Designing a nanobody against a DUF4258 domain-containing protein from Candidatus Giovannonibacteria

Target sequence: MDYELTRHAKERMTERRISEKLLESAILHPNKLLYDEKDKIMFKKLYAGDKRLLIVVAERAKNNLKIITIIDTSKPEEYL

Starting nanobody, numbered sequentially along the chain: EVQLVESGGGLVQAGGSLRLSCVASGITLSKDVVAWYRQPPGNERDWVATILAGDSSYADSVKGRFTVSRDNAKNTLYLQMNSLEPEDTATYYCWDFNRGIWGQGTLVTVSS

Here is the predicted structure of the unmutated complex.
Amino acid sequence: MDYELTRHAKERMTERRISEKLLESAILHPNKLLYDEKDKIMFKKLYAGDKRLLIVVAERAKNNLKIITIIDTSKPEEYL
Amino acid sequence: EVQLVESGGGLVQAGGSLRLSCVASGITLSKDVVAWYRQPPGNERDWVATILAGDSSYADSVKGRFTVSRDNAKNTLYLQMNSLEPEDTATYYCWDFNRGIWGQGTLVTVSS
């Protein structure tokens, strides 16, 4: 599945030190995936020895994902 | 049983301010990824802002003018809109990513 980073999402990734490799891992191999029947999707990926959680917020178009923003937290048990 | 109810929309002059509310019932918002979207007349719904806990993000078109916040005690999401422009005219919706539900929307009209 191809994806597109918005300018905001790129800036958030840099700010939070999230690599594109980790982002791709969350998209391809999420620990949890939430989506509606239309276009909204959220990928959740544990990382850093399961001590942190990456949440990728996206909208799906035909053959592409638009990455709207990312959220990272040190409290995976609260937000997974 | 589960619903989100938006309020606070109305008619405002350009440069003005409004605060929108989204009250949740039947669910607890405090641990959900919740967002504001807006649908301008004749257009698709566009992302405006997202919040989880104290971490918020904004579309480029509203950054610096809009602030999303949450009051967990009231199970309510807010959108503070300042320096409103006619292009902000839309029906504003709250969306819960975890639950996959929308509110009914509240109309904001910004006159020039």

Every structure and outcome described here is a prediction, and none comes from measurement.

Design 1. Problem: The binder's Leu52, in CDR2, rests against target Ile71 and Tyr79. What does Leu52Asn do? Solution: Predicted affinity decreases sharply, and the starting nanobody remains the parent sequence. No reliable binding position emerges, probably because a polar amide is a poor partner for these hydrophobic side chains.

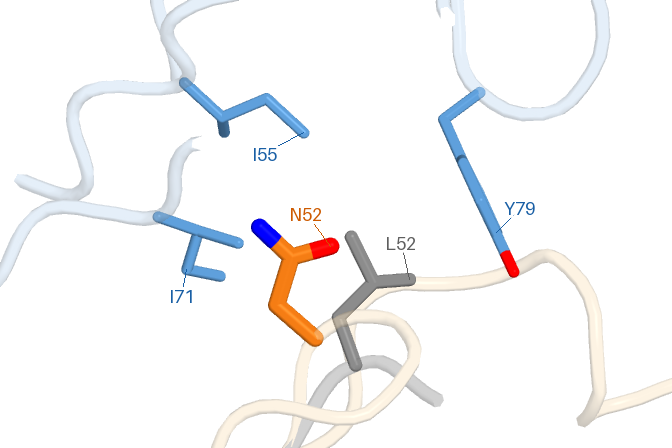
Leu52Asn is overlaid on the parent's pose, with the old side chain gray, the new one orange and target Ile55, Ile71 and Tyr79 blue. Only one of the repeated predictions is pictured each time, with dashes for its possible hydrogen bonds; the text goes by what most predictions agree on, which may be fewer bonds.

Design 2. Problem: Binder Ser30 grazes target Tyr79, Lys31 lies against that ring, and Asp55 forms salt bridges with target Arg12 and Arg16. What follows from Ser30Glu, Lys31Leu and Asp55Lys together? Solution: The design is predicted to bind far more weakly and cannot be placed with confidence. A lysine facing two arginines could turn attraction into repulsion, although that change is not tested alone.

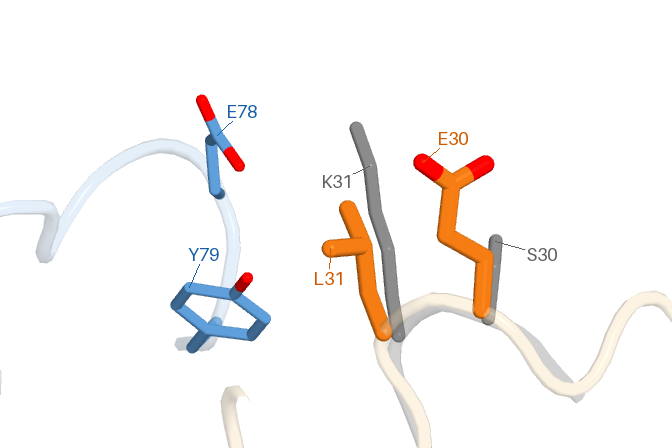
Lys31Leu and Ser30Glu are overlaid on the parent's pose beside target Glu78 and Tyr79.

Design 3. Problem: The binder's Lys31 and Leu52 share target Tyr79, Leu52 also meets target Ile71, and Trp95 lies against target Asp36 and Lys40. How do Lys31Thr, Leu52Arg and Trp95Tyr fare? Solution: There is a large decrease in predicted affinity, with no dependable model of the complex. Putting a charge against a hydrophobic patch and shrinking an aromatic surface may both contribute.

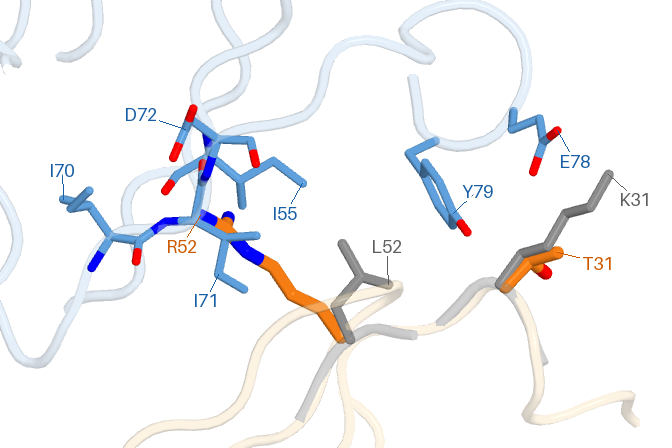
Leu52Arg and Lys31Thr appear on the parent's pose with target Ile55, Ile70, Ile71, Asp72, Glu78 and Tyr79.

Design 4. Problem: In CDR2, Thr50 brushes target Thr69 and Ile71, Ala53 brushes target Tyr79, and Ser56 makes a backbone hydrogen bond with target Arg12. What happens with Thr50Lys, Ala53Gly and Ser56Arg? Solution: Predicted affinity decreases greatly, and the binding position becomes uncertain. Two long, positive side chains may crowd the interface and repel the target's arginines, while glycine may loosen the loop.

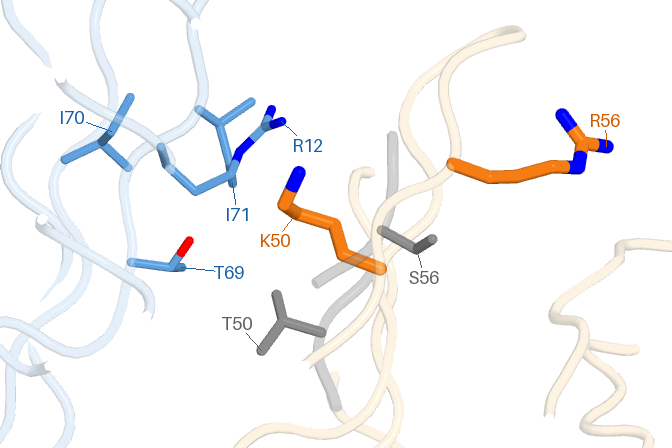
Thr50Lys and Ser56Arg are shown with target Arg12, Thr69, Ile70 and Ile71.

Design 5. Problem: Binder Leu29 has no consistent target contact, Tyr58 skims target His8, and Phe97 in CDR3 sits against target Lys40, Met42 and Val57. What do Leu29Ile, Tyr58Gly and Phe97Tyr do? Solution: This design is predicted to bind more tightly and becomes the parent sequence. Tyr97 keeps the Met42 and Val57 contacts but leaves Lys40, while Ile29 and Gly58 gain no partners. Binder Ser57 shifts its packing from target His8 to Arg12, and binder Asp55 approaches the like charge of target Asp72. These contacts do not clearly explain the gain, and no single change can be credited.

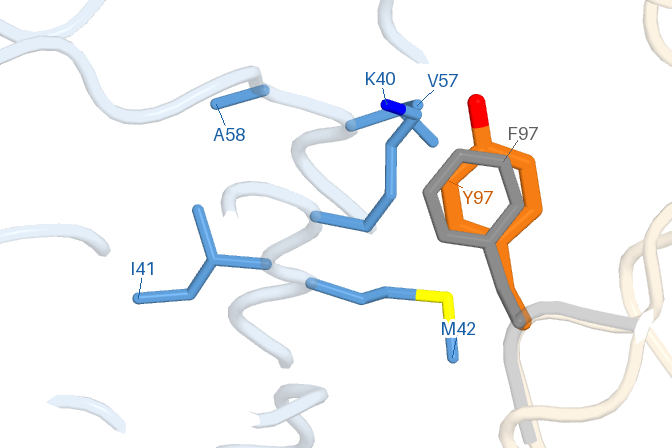
Phe97Tyr is shown with target Lys40, Ile41, Met42, Val57 and Ala58.

Design 6. Problem: Lys31, in CDR1, leans on target Tyr79. How does Lys31His compare? Solution: The binder is predicted to bind more weakly, so lysine stays. His31 touches both target Glu78 and Tyr79, so the contacts alone do not account for the loss.

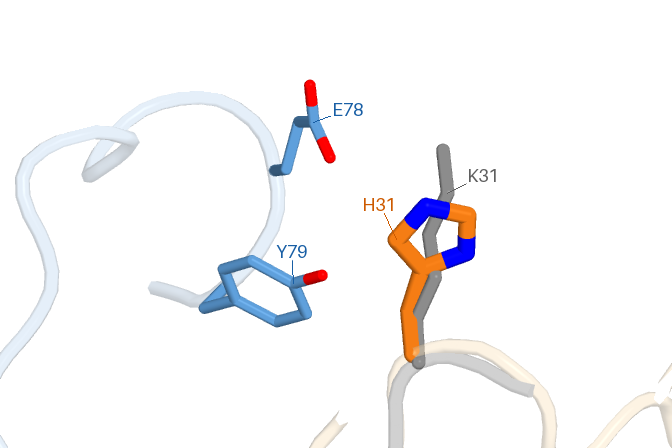
Lys31His is shown beside target Glu78 and Tyr79.

Design 7. Problem: Binder Asp55 pairs with target Arg12 and Arg16 near target Asp72. Binder Gly58 grazes target His8, and Asn98 just reaches target Leu34, Met42 and Lys44. What comes of Asp55Tyr, Gly58Leu and Asn98Leu? Solution: Predicted affinity decreases steeply, and no trustworthy complex results. Losing the salt bridges plausibly outweighs any relief from the nearby like charge, though either leucine may also hurt.

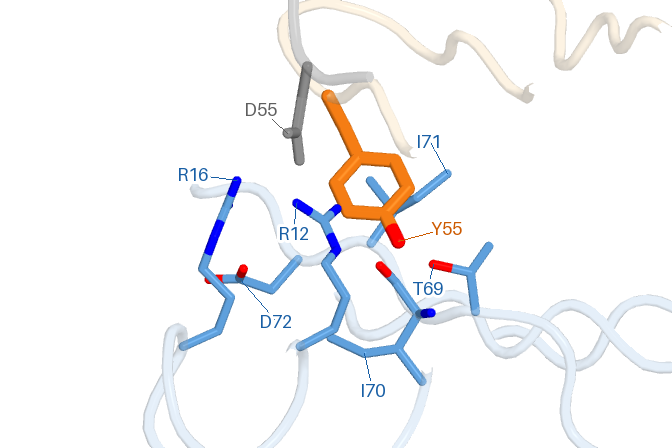
Asp55Tyr is overlaid on the parent's pose near target Arg12, Arg16 and Thr69 through Asp72.

Design 8. Problem: Alongside the salt bridges of binder Asp55, Ser57 hydrogen-bonds to target His8 and Thr69 and touches target Arg12. Binder Trp95 covers target Asp36 and Lys40. What do Asp55Met, Ser57Thr and Trp95Lys bring? Solution: The nanobody is predicted to bind much more weakly, and its placement is unresolved. Possible causes include the missing carboxylate, crowding by threonine's methyl group and a positive charge beside target Lys40.

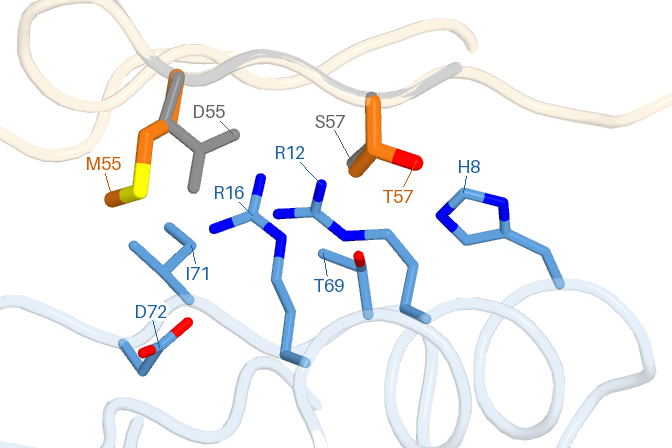
Asp55Met and Ser57Thr appear on the parent's pose with target His8, Arg12, Arg16, Thr69, Ile71 and Asp72.

Design 9. Problem: Binder Lys31 lies against target Tyr79. What is the effect of Lys31Ile? Solution: Predicted affinity decreases by a wide margin. Ile31 still meets Tyr79, and binder Ser57 regains packing against target His8, so lost contact is no explanation. A branched side chain may suit the loop less well than flexible, charged lysine.

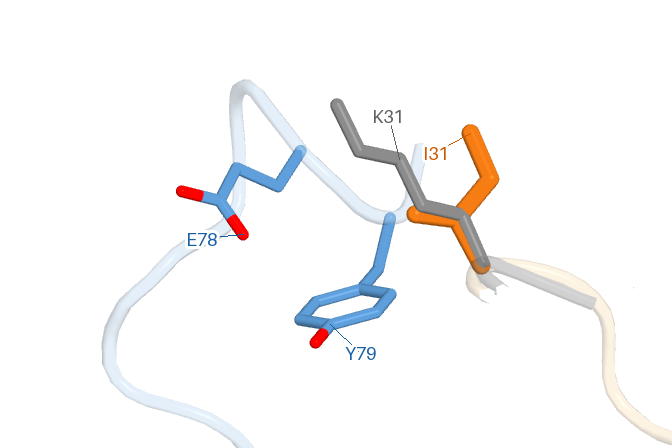
Lys31Ile is shown next to target Glu78 and Tyr79.

Design 10. Problem: What if Lys31Gly replaces that same binder lysine on target Tyr79? Solution: The design is predicted to bind more weakly and is set aside. Gly31 scarcely reaches the ring, suggesting that lysine's side chain contributes to the interface.

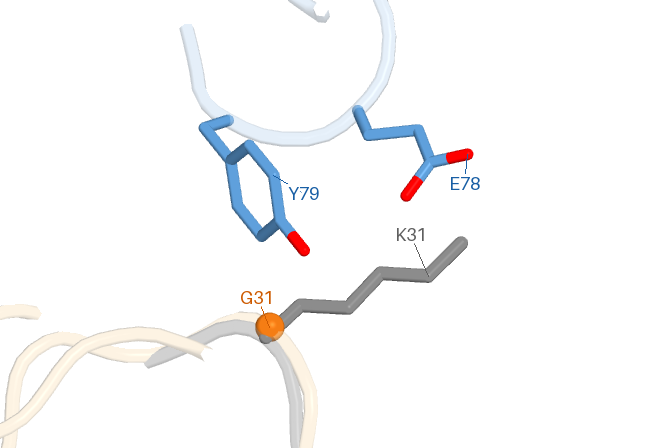
Lys31Gly is shown with target Glu78 and Tyr79.

Design 11. Problem: Binder Lys31 contacts target Tyr79, Asp55 bridges to target Arg12 and Arg16, and Gly58 skims target His8. How do Lys31Arg, Asp55Leu and Gly58Ile fare? Solution: A large decrease in predicted affinity follows, without a credible binding position. Arginine preserves the charge at position 31, but leucine cannot form salt bridges, making position 55 a likely though unproven cause.

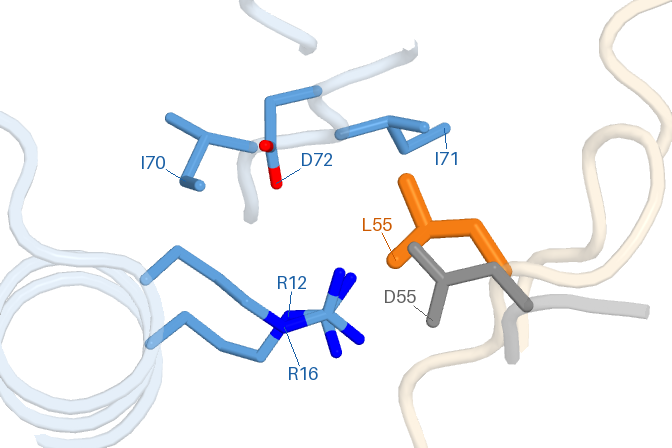
Asp55Leu is overlaid on the parent's pose with target Arg12, Arg16, Ile70, Ile71 and Asp72.

Design 12. Problem: Val33, in CDR1, sits among target Met42, Ile55 and Ile71. What does Val33Tyr do? Solution: It is predicted to make the nanobody bind far more weakly, leaving the complex poorly defined. This hydrophobic hollow probably has room for valine but not for a large ring with a polar tip.

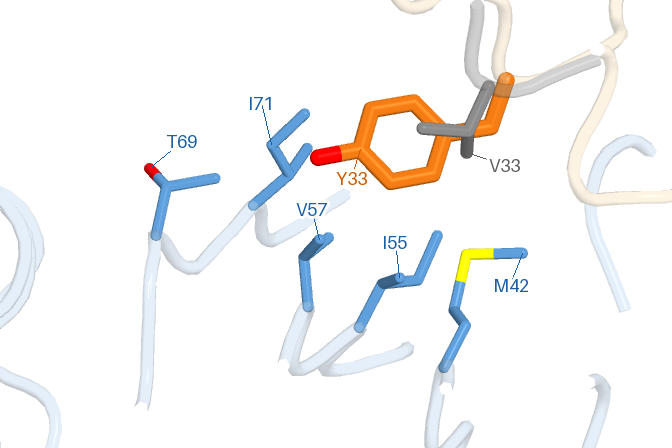
Val33Tyr is shown with target Met42, Ile55, Val57, Thr69 and Ile71.

Design 13. Problem: Gly58, in CDR2, makes only glancing contact with target His8. What follows from Gly58Gln? Solution: Predicted affinity is essentially unchanged, and the parent sequence keeps glycine. Gln58 makes a backbone hydrogen bond with His8, which may merely replace a bond to water.

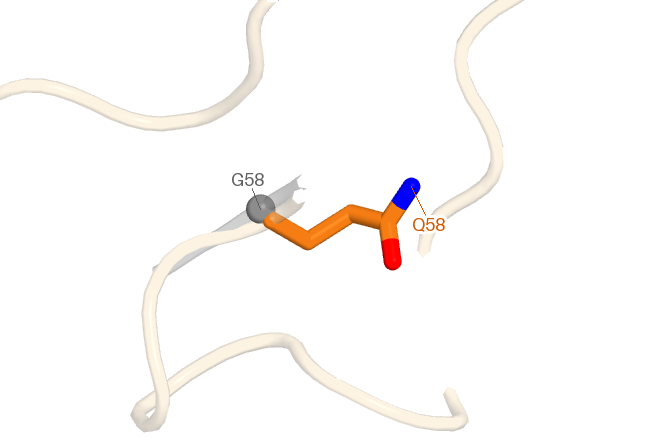
Gly58Gln is shown with no target residue near enough to draw.

Design 14. Problem: Binder Leu52 presses against target Ile71 and Tyr79. How does Leu52Ile compare? Solution: Predicted affinity decreases sharply. Ile52 keeps both partners, binder Ala53 settles against target Tyr79, and binder Asn98 against target Leu34, but binder Val33 loses target Ile71. Moving the side chain's branch may disturb the neighboring fit, so shape seems to matter as well as hydrophobicity.

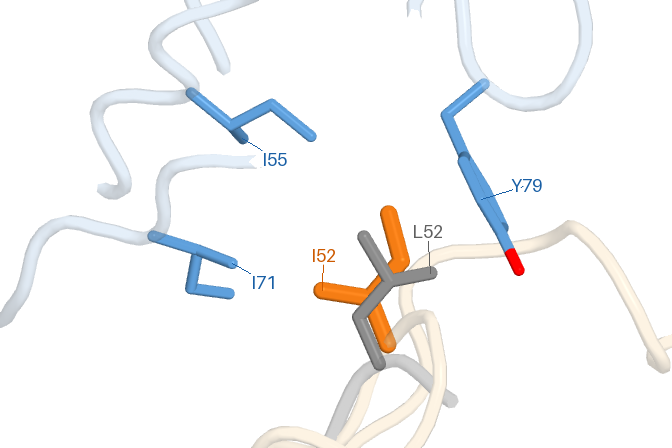
Leu52Ile is shown with target Ile55, Ile71 and Tyr79.

Design 15. Problem: Gly100, in CDR3, has no lasting contact with the target. What happens with Gly100Leu? Solution: The binder is predicted to bind more tightly, and the change joins the parent sequence. Leu100 rests on target Tyr35, probably burying nonpolar surface that glycine cannot reach.

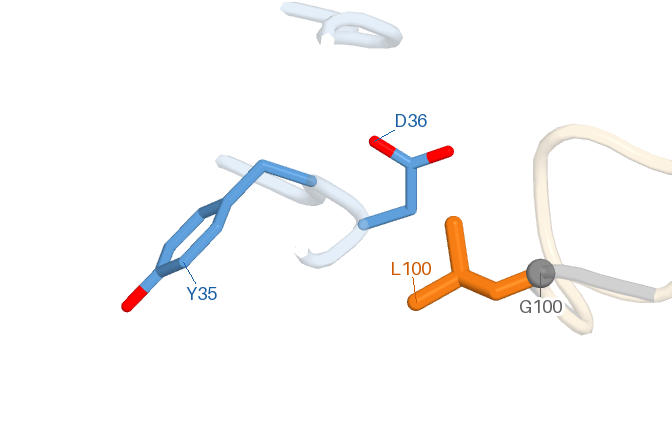
Gly100Leu is shown beside target Tyr35 and Asp36.

Design 16. Problem: Asn98, in CDR3, lightly touches target Leu34, Met42 and Lys44. What does Asn98Met do? Solution: Predicted affinity decreases greatly, and the nanobody cannot be reliably positioned. Methionine may be too long for the site, and it offers the charge of Lys44 no good partner.

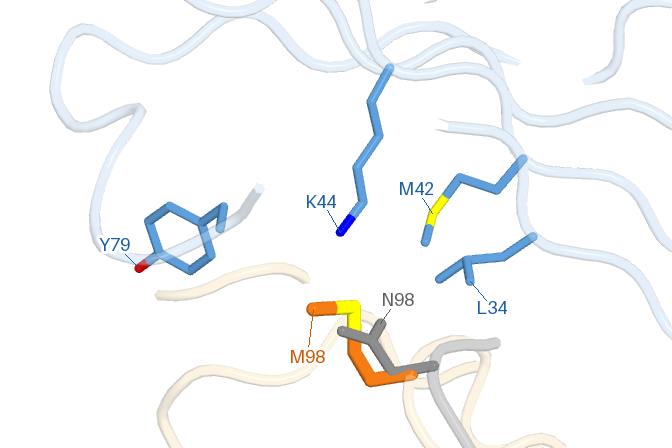
Asn98Met is shown with target Leu34, Met42, Lys44 and Tyr79.

Design 17. Problem: With binder Asn98 still brushing target Leu34, Met42 and Lys44, what does Asn98Asp do? Solution: Predicted affinity increases, giving a new parent sequence. Asp98 forms a salt bridge with Lys44, and binder Leu100 extends to target Leu34, although binder Asp60 loses its bridge to target Arg7. The likely benefit is a complementary charge on a side chain of nearly the same size.

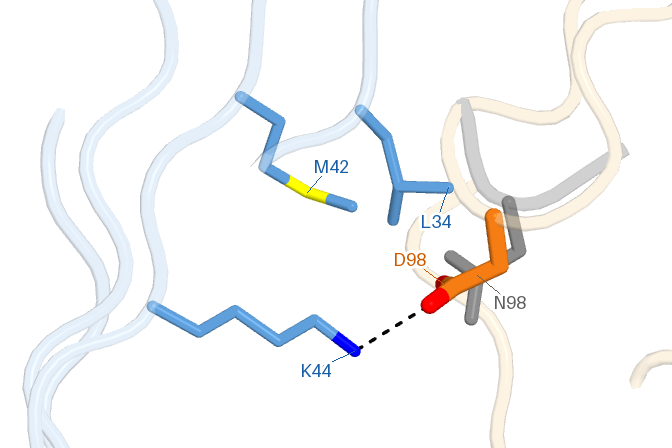
Asn98Asp is shown with target Leu34, Met42 and Lys44.

Design 18. Problem: Binder Ala53 grazes target Tyr79, Asp55 pairs with target Arg12 and Arg16, and Leu100 covers target Leu34 and Tyr35. What results from Ala53Tyr, Asp55Gly and Leu100Phe? Solution: The design is predicted to bind much more weakly, with no convincing arrangement on the target. Glycine cannot supply the salt bridges, and the added rings may crowd their sites, but these effects cannot be separated.

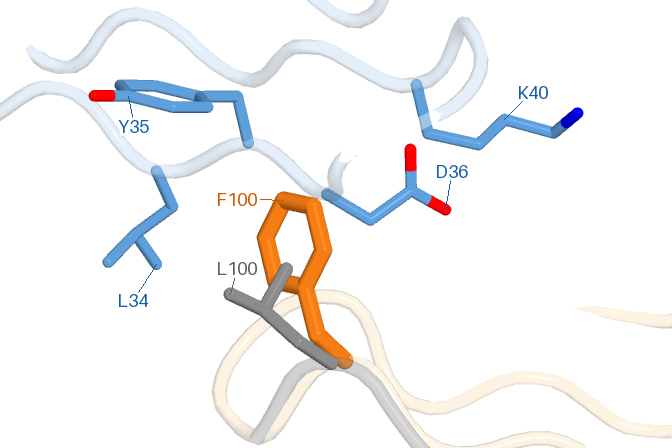
Leu100Phe is shown with target Leu34, Tyr35, Asp36 and Lys40.

The best overall is design 17, which carries Leu29Ile, Tyr58Gly, Phe97Tyr, Asn98Asp and Gly100Leu and is predicted to bind far more tightly than the starting nanobody.

Final sequence: EVQLVESGGGLVQAGGSLRLSCVASGITISKDVVAWYRQPPGNERDWVATILAGDSSGADSVKGRFTVSRDNAKNTLYLQMNSLEPEDTATYYCWDYDRLIWGQGTLVTVSS

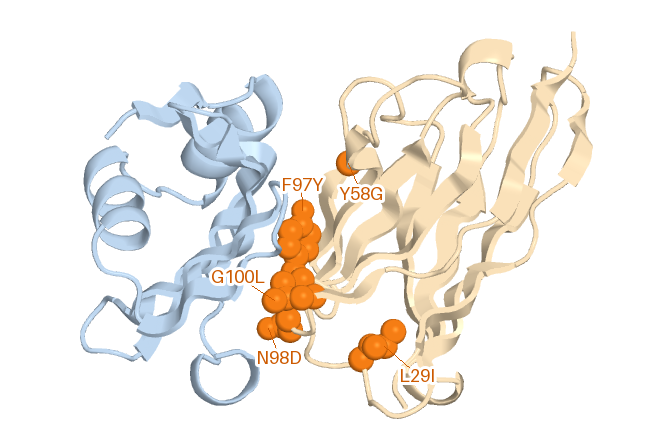
The final complex shows the target in pale blue and the binder in pale orange, with side chains that differ from the start as orange spheres.

For this target, the predictions favor a closely fitted hydrophobic center flanked by acidic side chains. At the center, small binder Val33 meets target Met42, Ile55 and Ile71, binder Leu52 meets target Ile71 and Tyr79, and aromatic binder Tyr97 covers target Met42 and Val57. Binder Lys31 is preferred beside target Tyr79, and nonpolar Leu100 extends the interface to target Leu34 and Tyr35.

Among the binder's acids, Asp98 suits target Lys44, and Asp55 appears worth keeping for target Arg12 and Arg16, though it is only ever replaced alongside other changes. The confidently modelled final complex also pairs binder Glu44 with target Lys38 and hydrogen-bonds binder Ser57 to target His8 and Thr69. Binder Trp47 lies on target His8, Ile68 and Thr69, while binder Tyr37, Trp95 and Trp102 surround target Lys40; none of these supporting positions is tested alone.

The predictions argue against a bulky ring at binder position 33, asparagine or even isoleucine at 52, methionine at 98, histidine, isoleucine or glycine at 31, and combinations that add positive charge to CDR2.